The binder covers a surface near the N-terminus of bacterial free methionine-R-sulfoxide reductase. This surface includes an acidic loop and the helix that follows it, where charged and polar side chains lie beside a patch of alanine and leucine.

Target sequence: MFTQQQYEGTLQENYDLLCRQLDALLEDEPNVMANLANASALLNQFLDRTNWVGFYVMDGEDELVLGPFQGLPACVRIALGKGVCGTAAQTRQTQLVEDVHAFPGHIACDAASRSEVVVPIIVEDRVFGVLDIDSPELARFTEEDARGLEKFVEVLVKHLG

Starting design, a 63-residue minibinder: QQQQDQDYYDDRDRRYRRKMLIIEIEHVAKVIKRLAKSGGDPEEIIRKMRRMIDLIEELLQVQ

Backbone model:
């Protein structure tokens, strides 16, 4: 029986636990879809004050397509360089956005979203996709969250390729 | 045949559950160490120690 974990440490200690939990959860499972689905579910139960947690995956060379996620139905395809997700994929850099309404070219897939963090997923020097997380609160995500999520993605990548 | 397949999946589930418990025990131990070094609230330390005992008891049942 899988029960909700109690994250009882500092934020850094909790992200370290989360990353170890992810590594164990994905162990010996080769199926990418299953691993992304479980990663999104694990991360969603870890985070509070979020309205969307999930993945977009590269489809060809110039767009992202919706992968496994937790939340309301979302945009199905996002062009490279467009919106926060497309920018993260194109630049290969984490995008930490305090106010999505102030982000040039923002694509509003859910009107409730106010802040967003997007971490690119790089496998063998190629963009596999992005981890995308939205919150209805302004500035919900900090640099510490970005570093923790980057480590989460590093662990995930070990199981994608 | 069918029993052997079920035993395989039961074994895999037990290994996963044990691993997750060990990971959590190590986390709680880290938190206790930090609180003790920083002069943290003794009641919080005791609560964390009780949590660790519960986790160890659960680990023993996953044999």
């Amino acid at each position: 029986m899988f029960t909700q974990q109690q994250y009882e440490g500092t934020l850094q200690e909790n992200y370290d636990l989360l990353c170890r939990q992810l590594d164990a959860l994905l162990e010996d499972e080769p199926n990418v879809m299953a691993n992304l689905a479980n990663a999104s579910a694990l991360l969603n139960q870890f985070l509070d004050r979020t309205n969307w947690v999930g993945f977009y995956v590269m489809d060809g060379e110039d767009e992202l397509v919706l992968g496994p996620f937790q939340g309301l139905p979302a945009c199905v395809r996002i062009a490279l360089g467009k919106g926060v997700c497309g920018t993260a994929a194109q630049t290969r850099q984490t995008q930490l956005v305090e106010d999505v309404h102030a982000f040039p070219g923002h694509i509003a897939c859910d009107a409730a979203s106010r802040s967003e963090v997007v971490v690119p997923i790089i496998v063998e020097d190629r963009v596999f996709g992005v981890l995308d997380i939205d919150s209805p609160e302004l500035a919900r995500f900090t640099e510490e969250d970005a570093r923790g999520l980057e480590k989460f993605v590093e662990v995930l990548v070990k199981h994608l390729g | 045949q069918q029993q052997q397949d079920q035993d395989y999946y039961d074994d895999r589930d037990r290994r996963y559950r044990r691993k997750m418990l060990i990971i959590e025990i190590e986390h709680v131990a880290k938190v206790i160490k930090r609180l003790a070094k920083s002069g943290g609230d003794p009641e919080e330390i005791i609560r964390k120690m009780r949590r660790m005992i519960d986790l160890i008891e659960e680990l023993l049942q996953v044999q």

All structures and binding outcomes here come from computation, not measurement.

At the start, the binder's first helix makes most of the contacts. Its Tyr16, Lys19, Met20 and Ile23 lie along the target from Arg20 to Leu25, and its His27 rests on target Glu13 and Leu17. Binder Lys19, Glu26 and Arg34 form salt bridges with target Glu27, Arg20 and Glu13, respectively, while Lys48 on the binder's second helix pairs with target Glu8. Each step edits the baseline, meaning the best design so far.

## Step 1: R12K + V31I

On the first helix, binder Arg12 grazes target Glu27, Asp28 and Glu29, and binder Val31 only brushes target Glu8, Gly9 and Glu13. The binder carrying R12K + V31I is predicted to outperform the baseline.

The new Lys12 stays peripheral, while Ile31 settles against target Gly9. Its extra methyl group may fill space that the glycine leaves open, though the edits are not tested separately. Both carry forward.

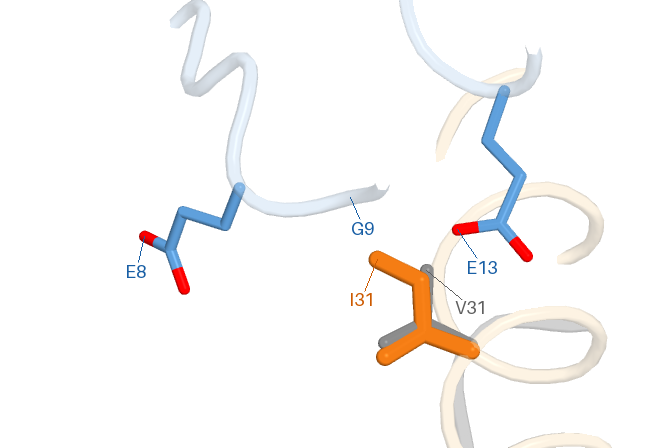
V31I near target Glu8, Gly9 and Glu13, with the old side chain gray, the new one orange and target residues blue. Here and below, any dashes link polar atoms that lie close in one sampled model; only those that persist from model to model count as bonds in the text.

## Step 2: K19L + K30M

Binder Lys19 touches target Ala24 and pairs with Glu27, while binder Lys30 lies against target Glu13. Following K19L + K30M, the design is expected to bind less tightly, so the baseline stands.

Leucine keeps the contact with target Ala24 but cannot form the salt bridge, and methionine leaves target Glu13 for a glancing contact with Arg20. Either loss could account for the decline.

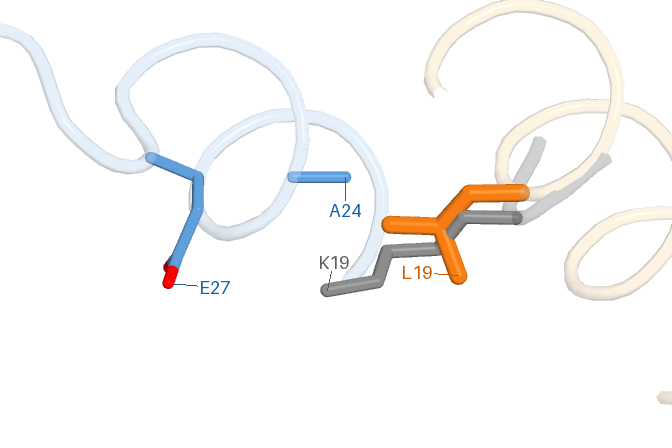
K19L beside target Ala24 and Glu27.

## Step 3: I23L + K48H

Binder Ile23 rests on target Arg20, and binder Lys48 forms a salt bridge with target Glu8. After I23L + K48H, the modelled binder holds the target more tightly than the baseline does.

The new Leu23 reaches both Arg20 and Gln21 of the target, and histidine stays against target Glu8. Binder Arg47 takes over that salt bridge, and binder His27 gains a hydrogen bond to target Asn14. These wider changes suggest that the binder seats better as a whole. Both edits are kept.

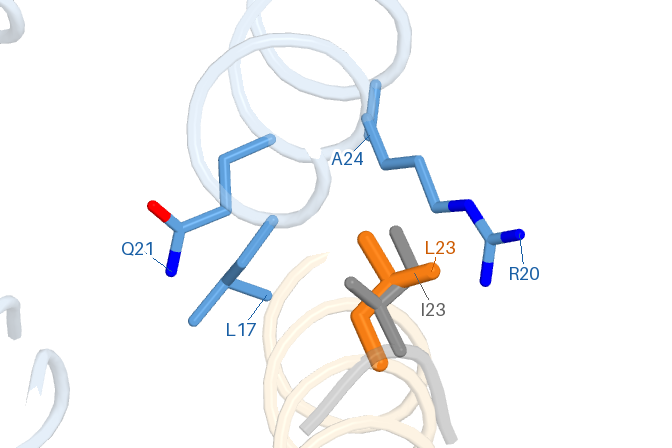
I23L among target Leu17, Arg20, Gln21 and Ala24.

## Step 4: R34H + R47N

Binder Arg34 lies across target Thr10 and pairs with Glu13, while binder Arg47 pairs with target Glu8. The computed effect of R34H + R47N on binding is strongly unfavorable.

No reliable bound structure emerges. Both replacements are shorter and largely uncharged, so lost pairing with the target's glutamates is a plausible cause. Neither is kept.

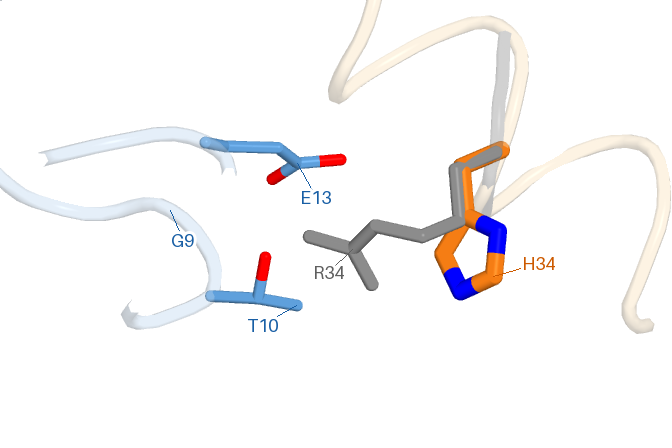
R34H laid onto the earlier design's pose, with target Gly9, Thr10 and Glu13.

## Step 5: R34K

This edit retains the positive charge where binder Arg34 meets target Thr10 and Glu13. The R34K design is predicted to fall far short of the baseline and is dropped.

Its placement on the target is uncertain, but the single edit shows that charge alone is not enough here. Arginine's longer reach and flat guanidinium group probably provide packing and hydrogen bonding that lysine cannot reproduce.

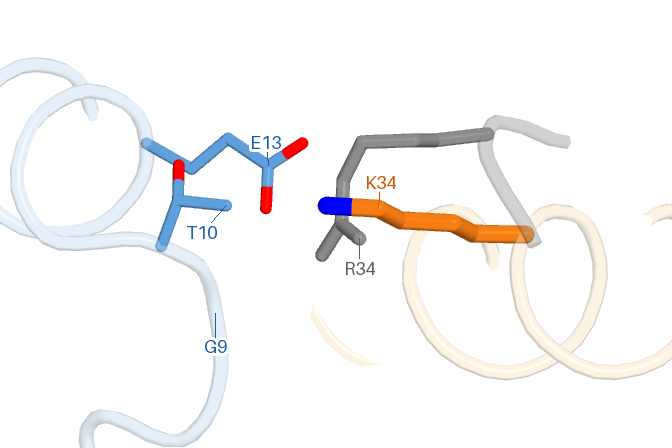
R34K near target Gly9, Thr10 and Glu13.

## Step 6: E24A + I31F

Binder Glu24 touches target Gln6, and binder Ile31 sits against target Gly9. With E24A + I31F, binding is expected to be much weaker, and the baseline is retained.

The complex cannot be modelled with confidence. A phenyl ring may be too bulky so close to the target's loop, although the shortening at binder position 24 could also contribute.

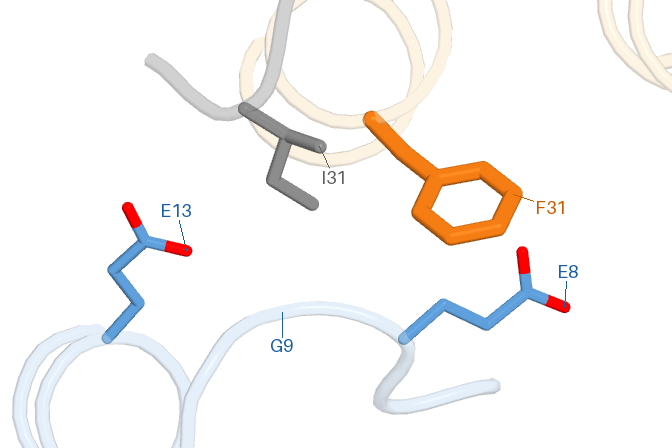
I31F beside target Glu8, Gly9 and Glu13.

## Step 7: K12E + E24K

Two binder charges are reversed: Lys12 has no lasting target contact, and Glu24 rests on target Gln6. After K12E + E24K, the predicted hold on the target is looser than the baseline's.

The new Lys24 hydrogen-bonds to target Gln6, while binder Glu12 stays out of contact. Elsewhere, binder Met20, His27 and Arg47 lose their respective interactions with target Leu25 (packing), Asn14 (hydrogen bond) and Glu8 (salt bridge). The local gain seems to come with a poorer overall fit, and both edits are discarded.

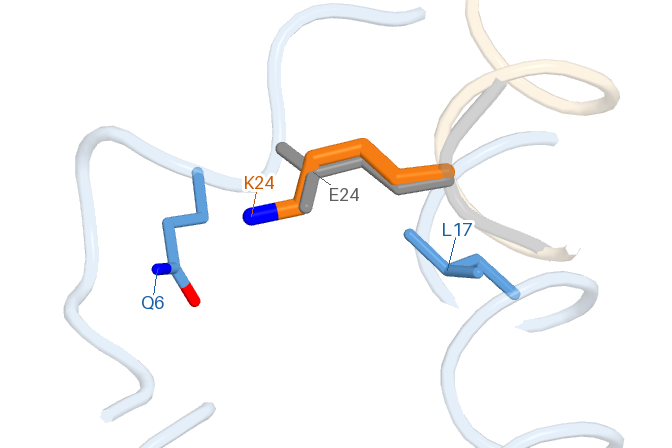
E24K with target Gln6 and Leu17.

## Step 8: M20Q + E26R

Binder Met20 covers target Gln21, Ala24 and Leu25, and binder Glu26 pairs with target Arg20. The predicted effect of M20Q + E26R is unfavorable.

Glutamine makes a hydrogen bond to target Gln21 but gives up the nonpolar contacts, and the new arginine puts a positive charge beside target Arg20. Lost packing and charge repulsion are both likely costs. The baseline is unchanged.

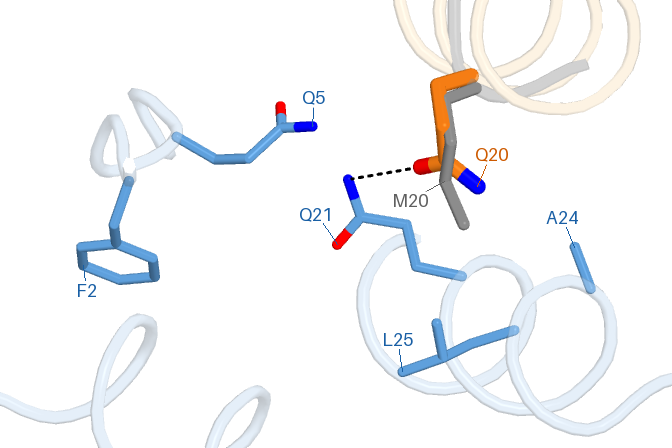
M20Q among target Phe2, Gln21, Ala24 and Leu25.

## Step 9: Y16R + R34Q

Binder Tyr16 leans on target Leu25, and binder Arg34 engages target Thr10 and Glu13. Carrying Y16R + R34Q, the binder greatly underperforms the baseline in predicted binding.

There is no trustworthy pose to inspect. Step 5 suggests that losing Arg34 could be sufficient, so the effect of a charge at binder position 16 remains unknown. Both edits are dropped.

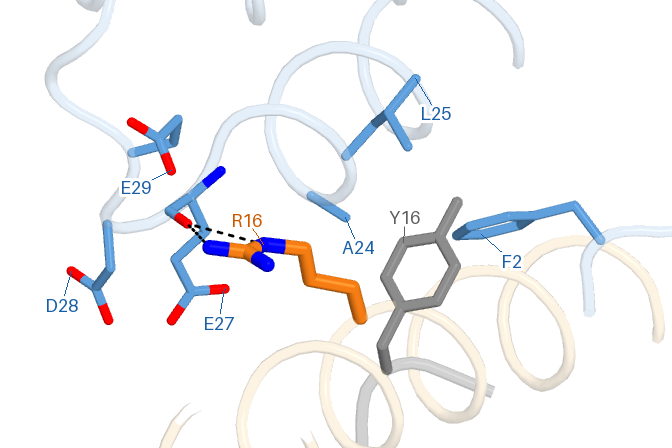
Y16R near target Ala24, Leu25, Glu27, Asp28 and Glu29.

## Step 10: L23Q

Binder Leu23 lies against target Arg20 and Gln21, near the middle of the interface. Following L23Q, the design is predicted to bind far less tightly, so leucine stays.

The variant finds no dependable position on the target. Glutamine is similar in size but polar, which suggests that this site needs a nonpolar surface against the carbon stems of the two target side chains.

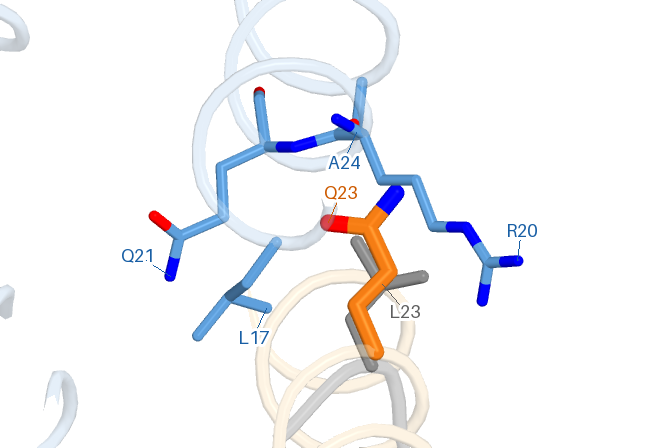
L23Q laid onto the earlier design's pose, with target Leu17, Arg20, Gln21 and Ala24.

## Step 11: E24M

Binder Glu24, which touches target Gln6, becomes a flexible nonpolar residue. After E24M, the modelled binder holds on about as tightly as the baseline.

Methionine contacts target Gln5 and Leu17 instead. This looks like an even trade, and it indicates that the negative charge is dispensable here. The edit is not adopted.

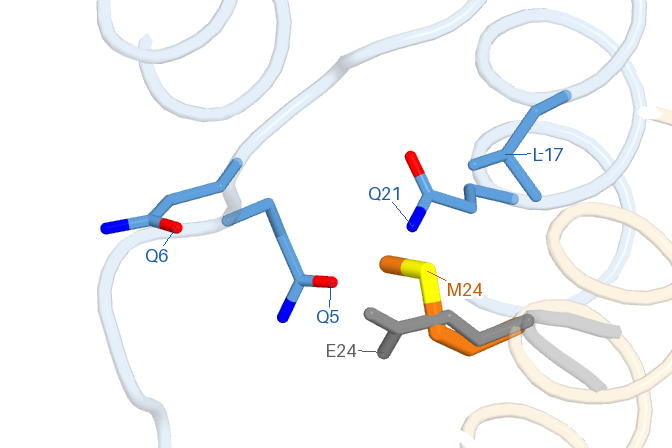
E24M among target Gln5, Gln6, Leu17 and Gln21.

## Step 12: L23E + E24P

Binder Leu23 contacts target Arg20 and Gln21, and its neighbor Glu24 contacts target Gln6. For L23E + E24P, the computed effect on binding is severely unfavorable.

No convincing complex results. Glutamate could in principle pair with target Arg20, but it removes the nonpolar surface, and proline is likely to distort the binder's first helix. Neither edit carries forward.

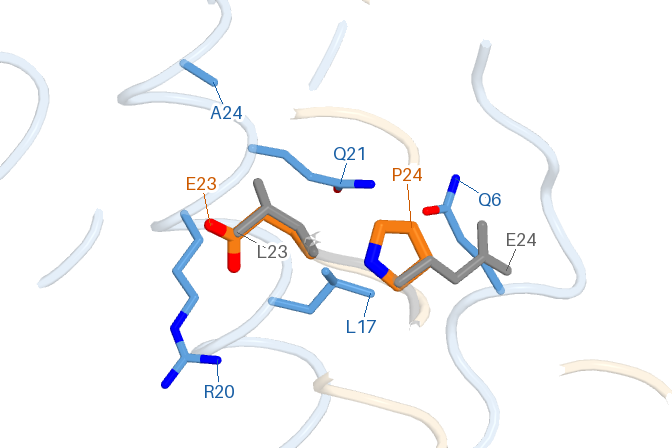
L23E + E24P with target Gln6, Leu17, Arg20 and Gln21.

## Step 13: I31L + R34K

Binder Ile31 sits on target Gly9, beside the contact that binder Arg34 makes with target Thr10 and Glu13. The design with I31L + R34K is predicted to bind far more poorly than the baseline and is set aside.

Its bound arrangement is unresolved. R34K alone gives a comparable drop, so this step says little about leucine at binder position 31.

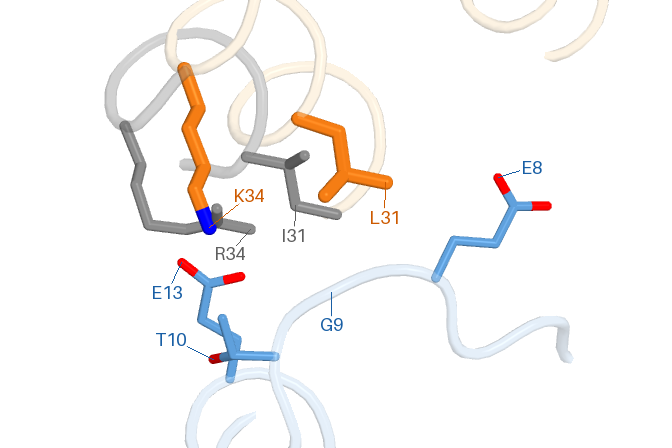
I31L + R34K near target Glu8, Gly9, Thr10 and Glu13.

## Step 14: Y16L

Binder Tyr16 touches target Leu25 at one end of the interface. Following Y16L, the binder is expected to bind the target more tightly.

Leucine contacts both Ala24 and Leu25 of the target, and binder Met20 now reaches target Met1. A compact aliphatic side chain probably fits this nonpolar patch better than the larger phenol ring. Y16L joins the baseline.

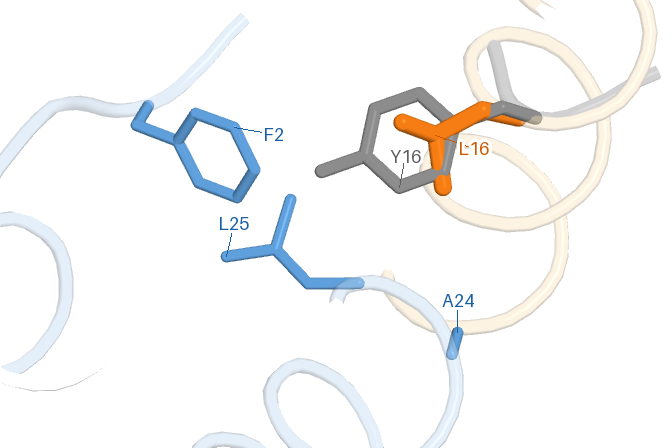
Y16L beside target Phe2, Ala24 and Leu25.

## Step 15: R17L + M20Y

Binder Arg17 rests on target Met1, and binder Met20 nestles among target Met1, Phe2, Gln21, Ala24 and Leu25. After R17L + M20Y, the predicted grip is about as tight as the baseline's.

Leucine preserves the contact with target Met1. Tyrosine loses target Leu25 but keeps the other partners and adds a hydrogen bond to the backbone of target Gln21. The gain and loss may offset each other, and the baseline stays.

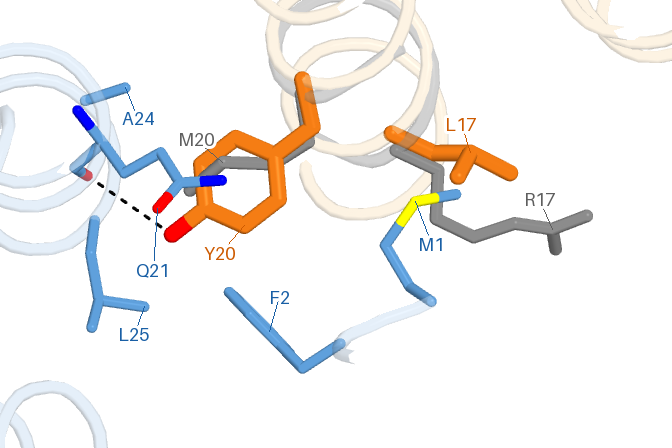
R17L + M20Y among target Met1, Phe2, Gln21, Ala24 and Leu25.

## Step 16: L23F + E24N

Binder Leu23 meets target Arg20 and Gln21, and binder Glu24 meets target Gln6. The computed effect of L23F + E24N is essentially nil.

Phenylalanine keeps leucine's partners and extends to target Ala24, while asparagine hydrogen-bonds to target Gln6. However, binder Lys19 and Met20 both lose touch with that alanine, so the ring appears to redistribute packing more than add to it. The edits are not kept.

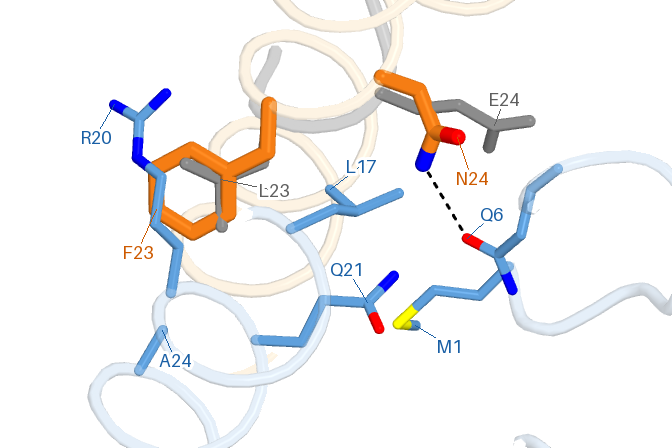
L23F + E24N with target Gln6, Arg20, Gln21 and Ala24.

## Step 17: L16A + L23K

Binder Leu16 covers target Ala24 and Leu25, and binder Leu23 lies on target Arg20 and Gln21. With L16A + L23K, predicted binding falls far below the baseline's, so both leucines remain.

The binder cannot be placed reliably. Alanine probably leaves the nonpolar patch underfilled, while lysine would bring a like charge close to target Arg20.

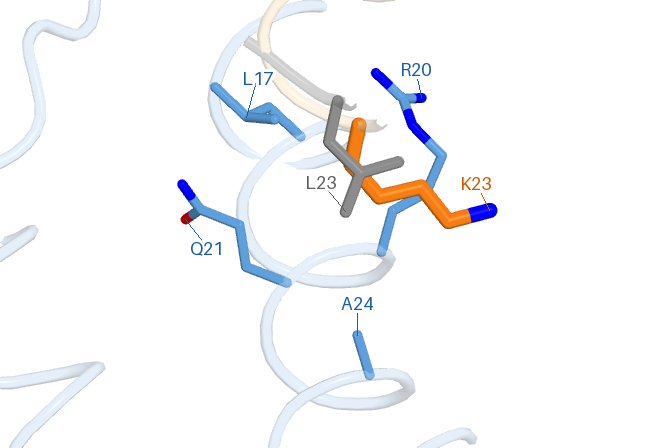
L23K near target Leu17, Arg20, Gln21 and Ala24.

## Step 18: K30V + M52K

In the current baseline, binder Lys30 sits near the positive charge of target Arg20. Met52, on the binder's second helix, has no persistent target contact. Following K30V + M52K, the design is predicted to bind more tightly.

Valine rests against target Glu13, and binder Lys52 remains out of contact. Relief of repulsion together with the new packing is the likeliest explanation, though no variant isolates K30V. Both edits are kept.

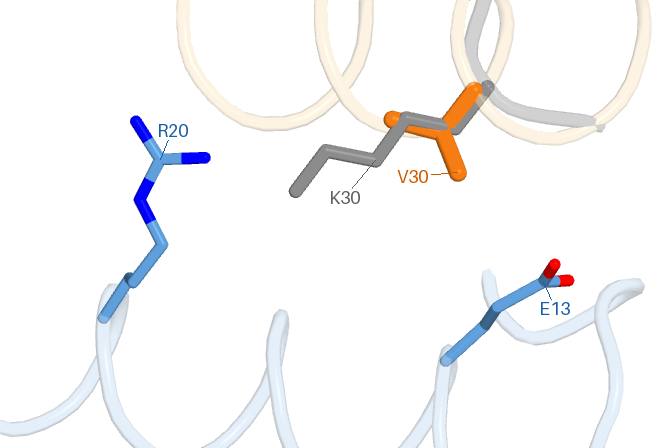
K30V with target Glu13 and Arg20.

## The resulting design

The best design comes from step 18 and carries R12K + Y16L + I23L + K30V + V31I + K48H + M52K. Its predicted binding is far better than the starting design's, and its interface is modelled with confidence.

Final sequence: QQQQDQDYYDDKDRRLRRKMLILEIEHVAVIIKRLAKSGGDPEEIIRHMRRKIDLIEELLQVQ

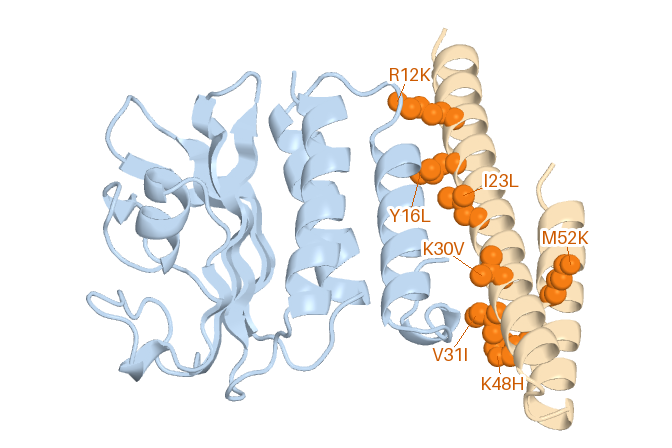
The whole final complex, with the target pale blue, the binder pale orange and side chains that differ from the start as orange spheres.

## What this target wants

The predictions favor a binder helix that lays nonpolar side chains along the target from Arg20 to Leu25: leucine at binder position 16, methionine at 20 and leucine at 23. Aromatic rings at 20 and 23 are tolerated in the pairs tried, without a net gain. Farther along, binder His27 hydrogen-bonds to target Asn14 and the Gln6 backbone, while the compact binder residues Val30 and Ile31 fit against target Glu13 and Gly9.

Complementary charges surround this packing. Binder Arg34 pairs with target Glu13 and is the clearest requirement, since even lysine cannot stand in for it. Binder Lys19 and Glu26 pair with target Glu27 and Arg20. On the binder's second helix, Arg47 and Arg51 form salt bridges with target Glu8, which binder His48 also touches. Binder position 24 is more permissive, accepting glutamate, methionine or, alongside L23F, asparagine.

The predictions argue most directly against replacing binder Arg34 or making position 23 polar. With less certainty, because the edits come in pairs, they also disfavor positive charge near target Arg20, loss of the salt bridge at binder position 19, reduced nonpolar contact at 16 or 20, a bulky ring at 31 and proline within the binding helix.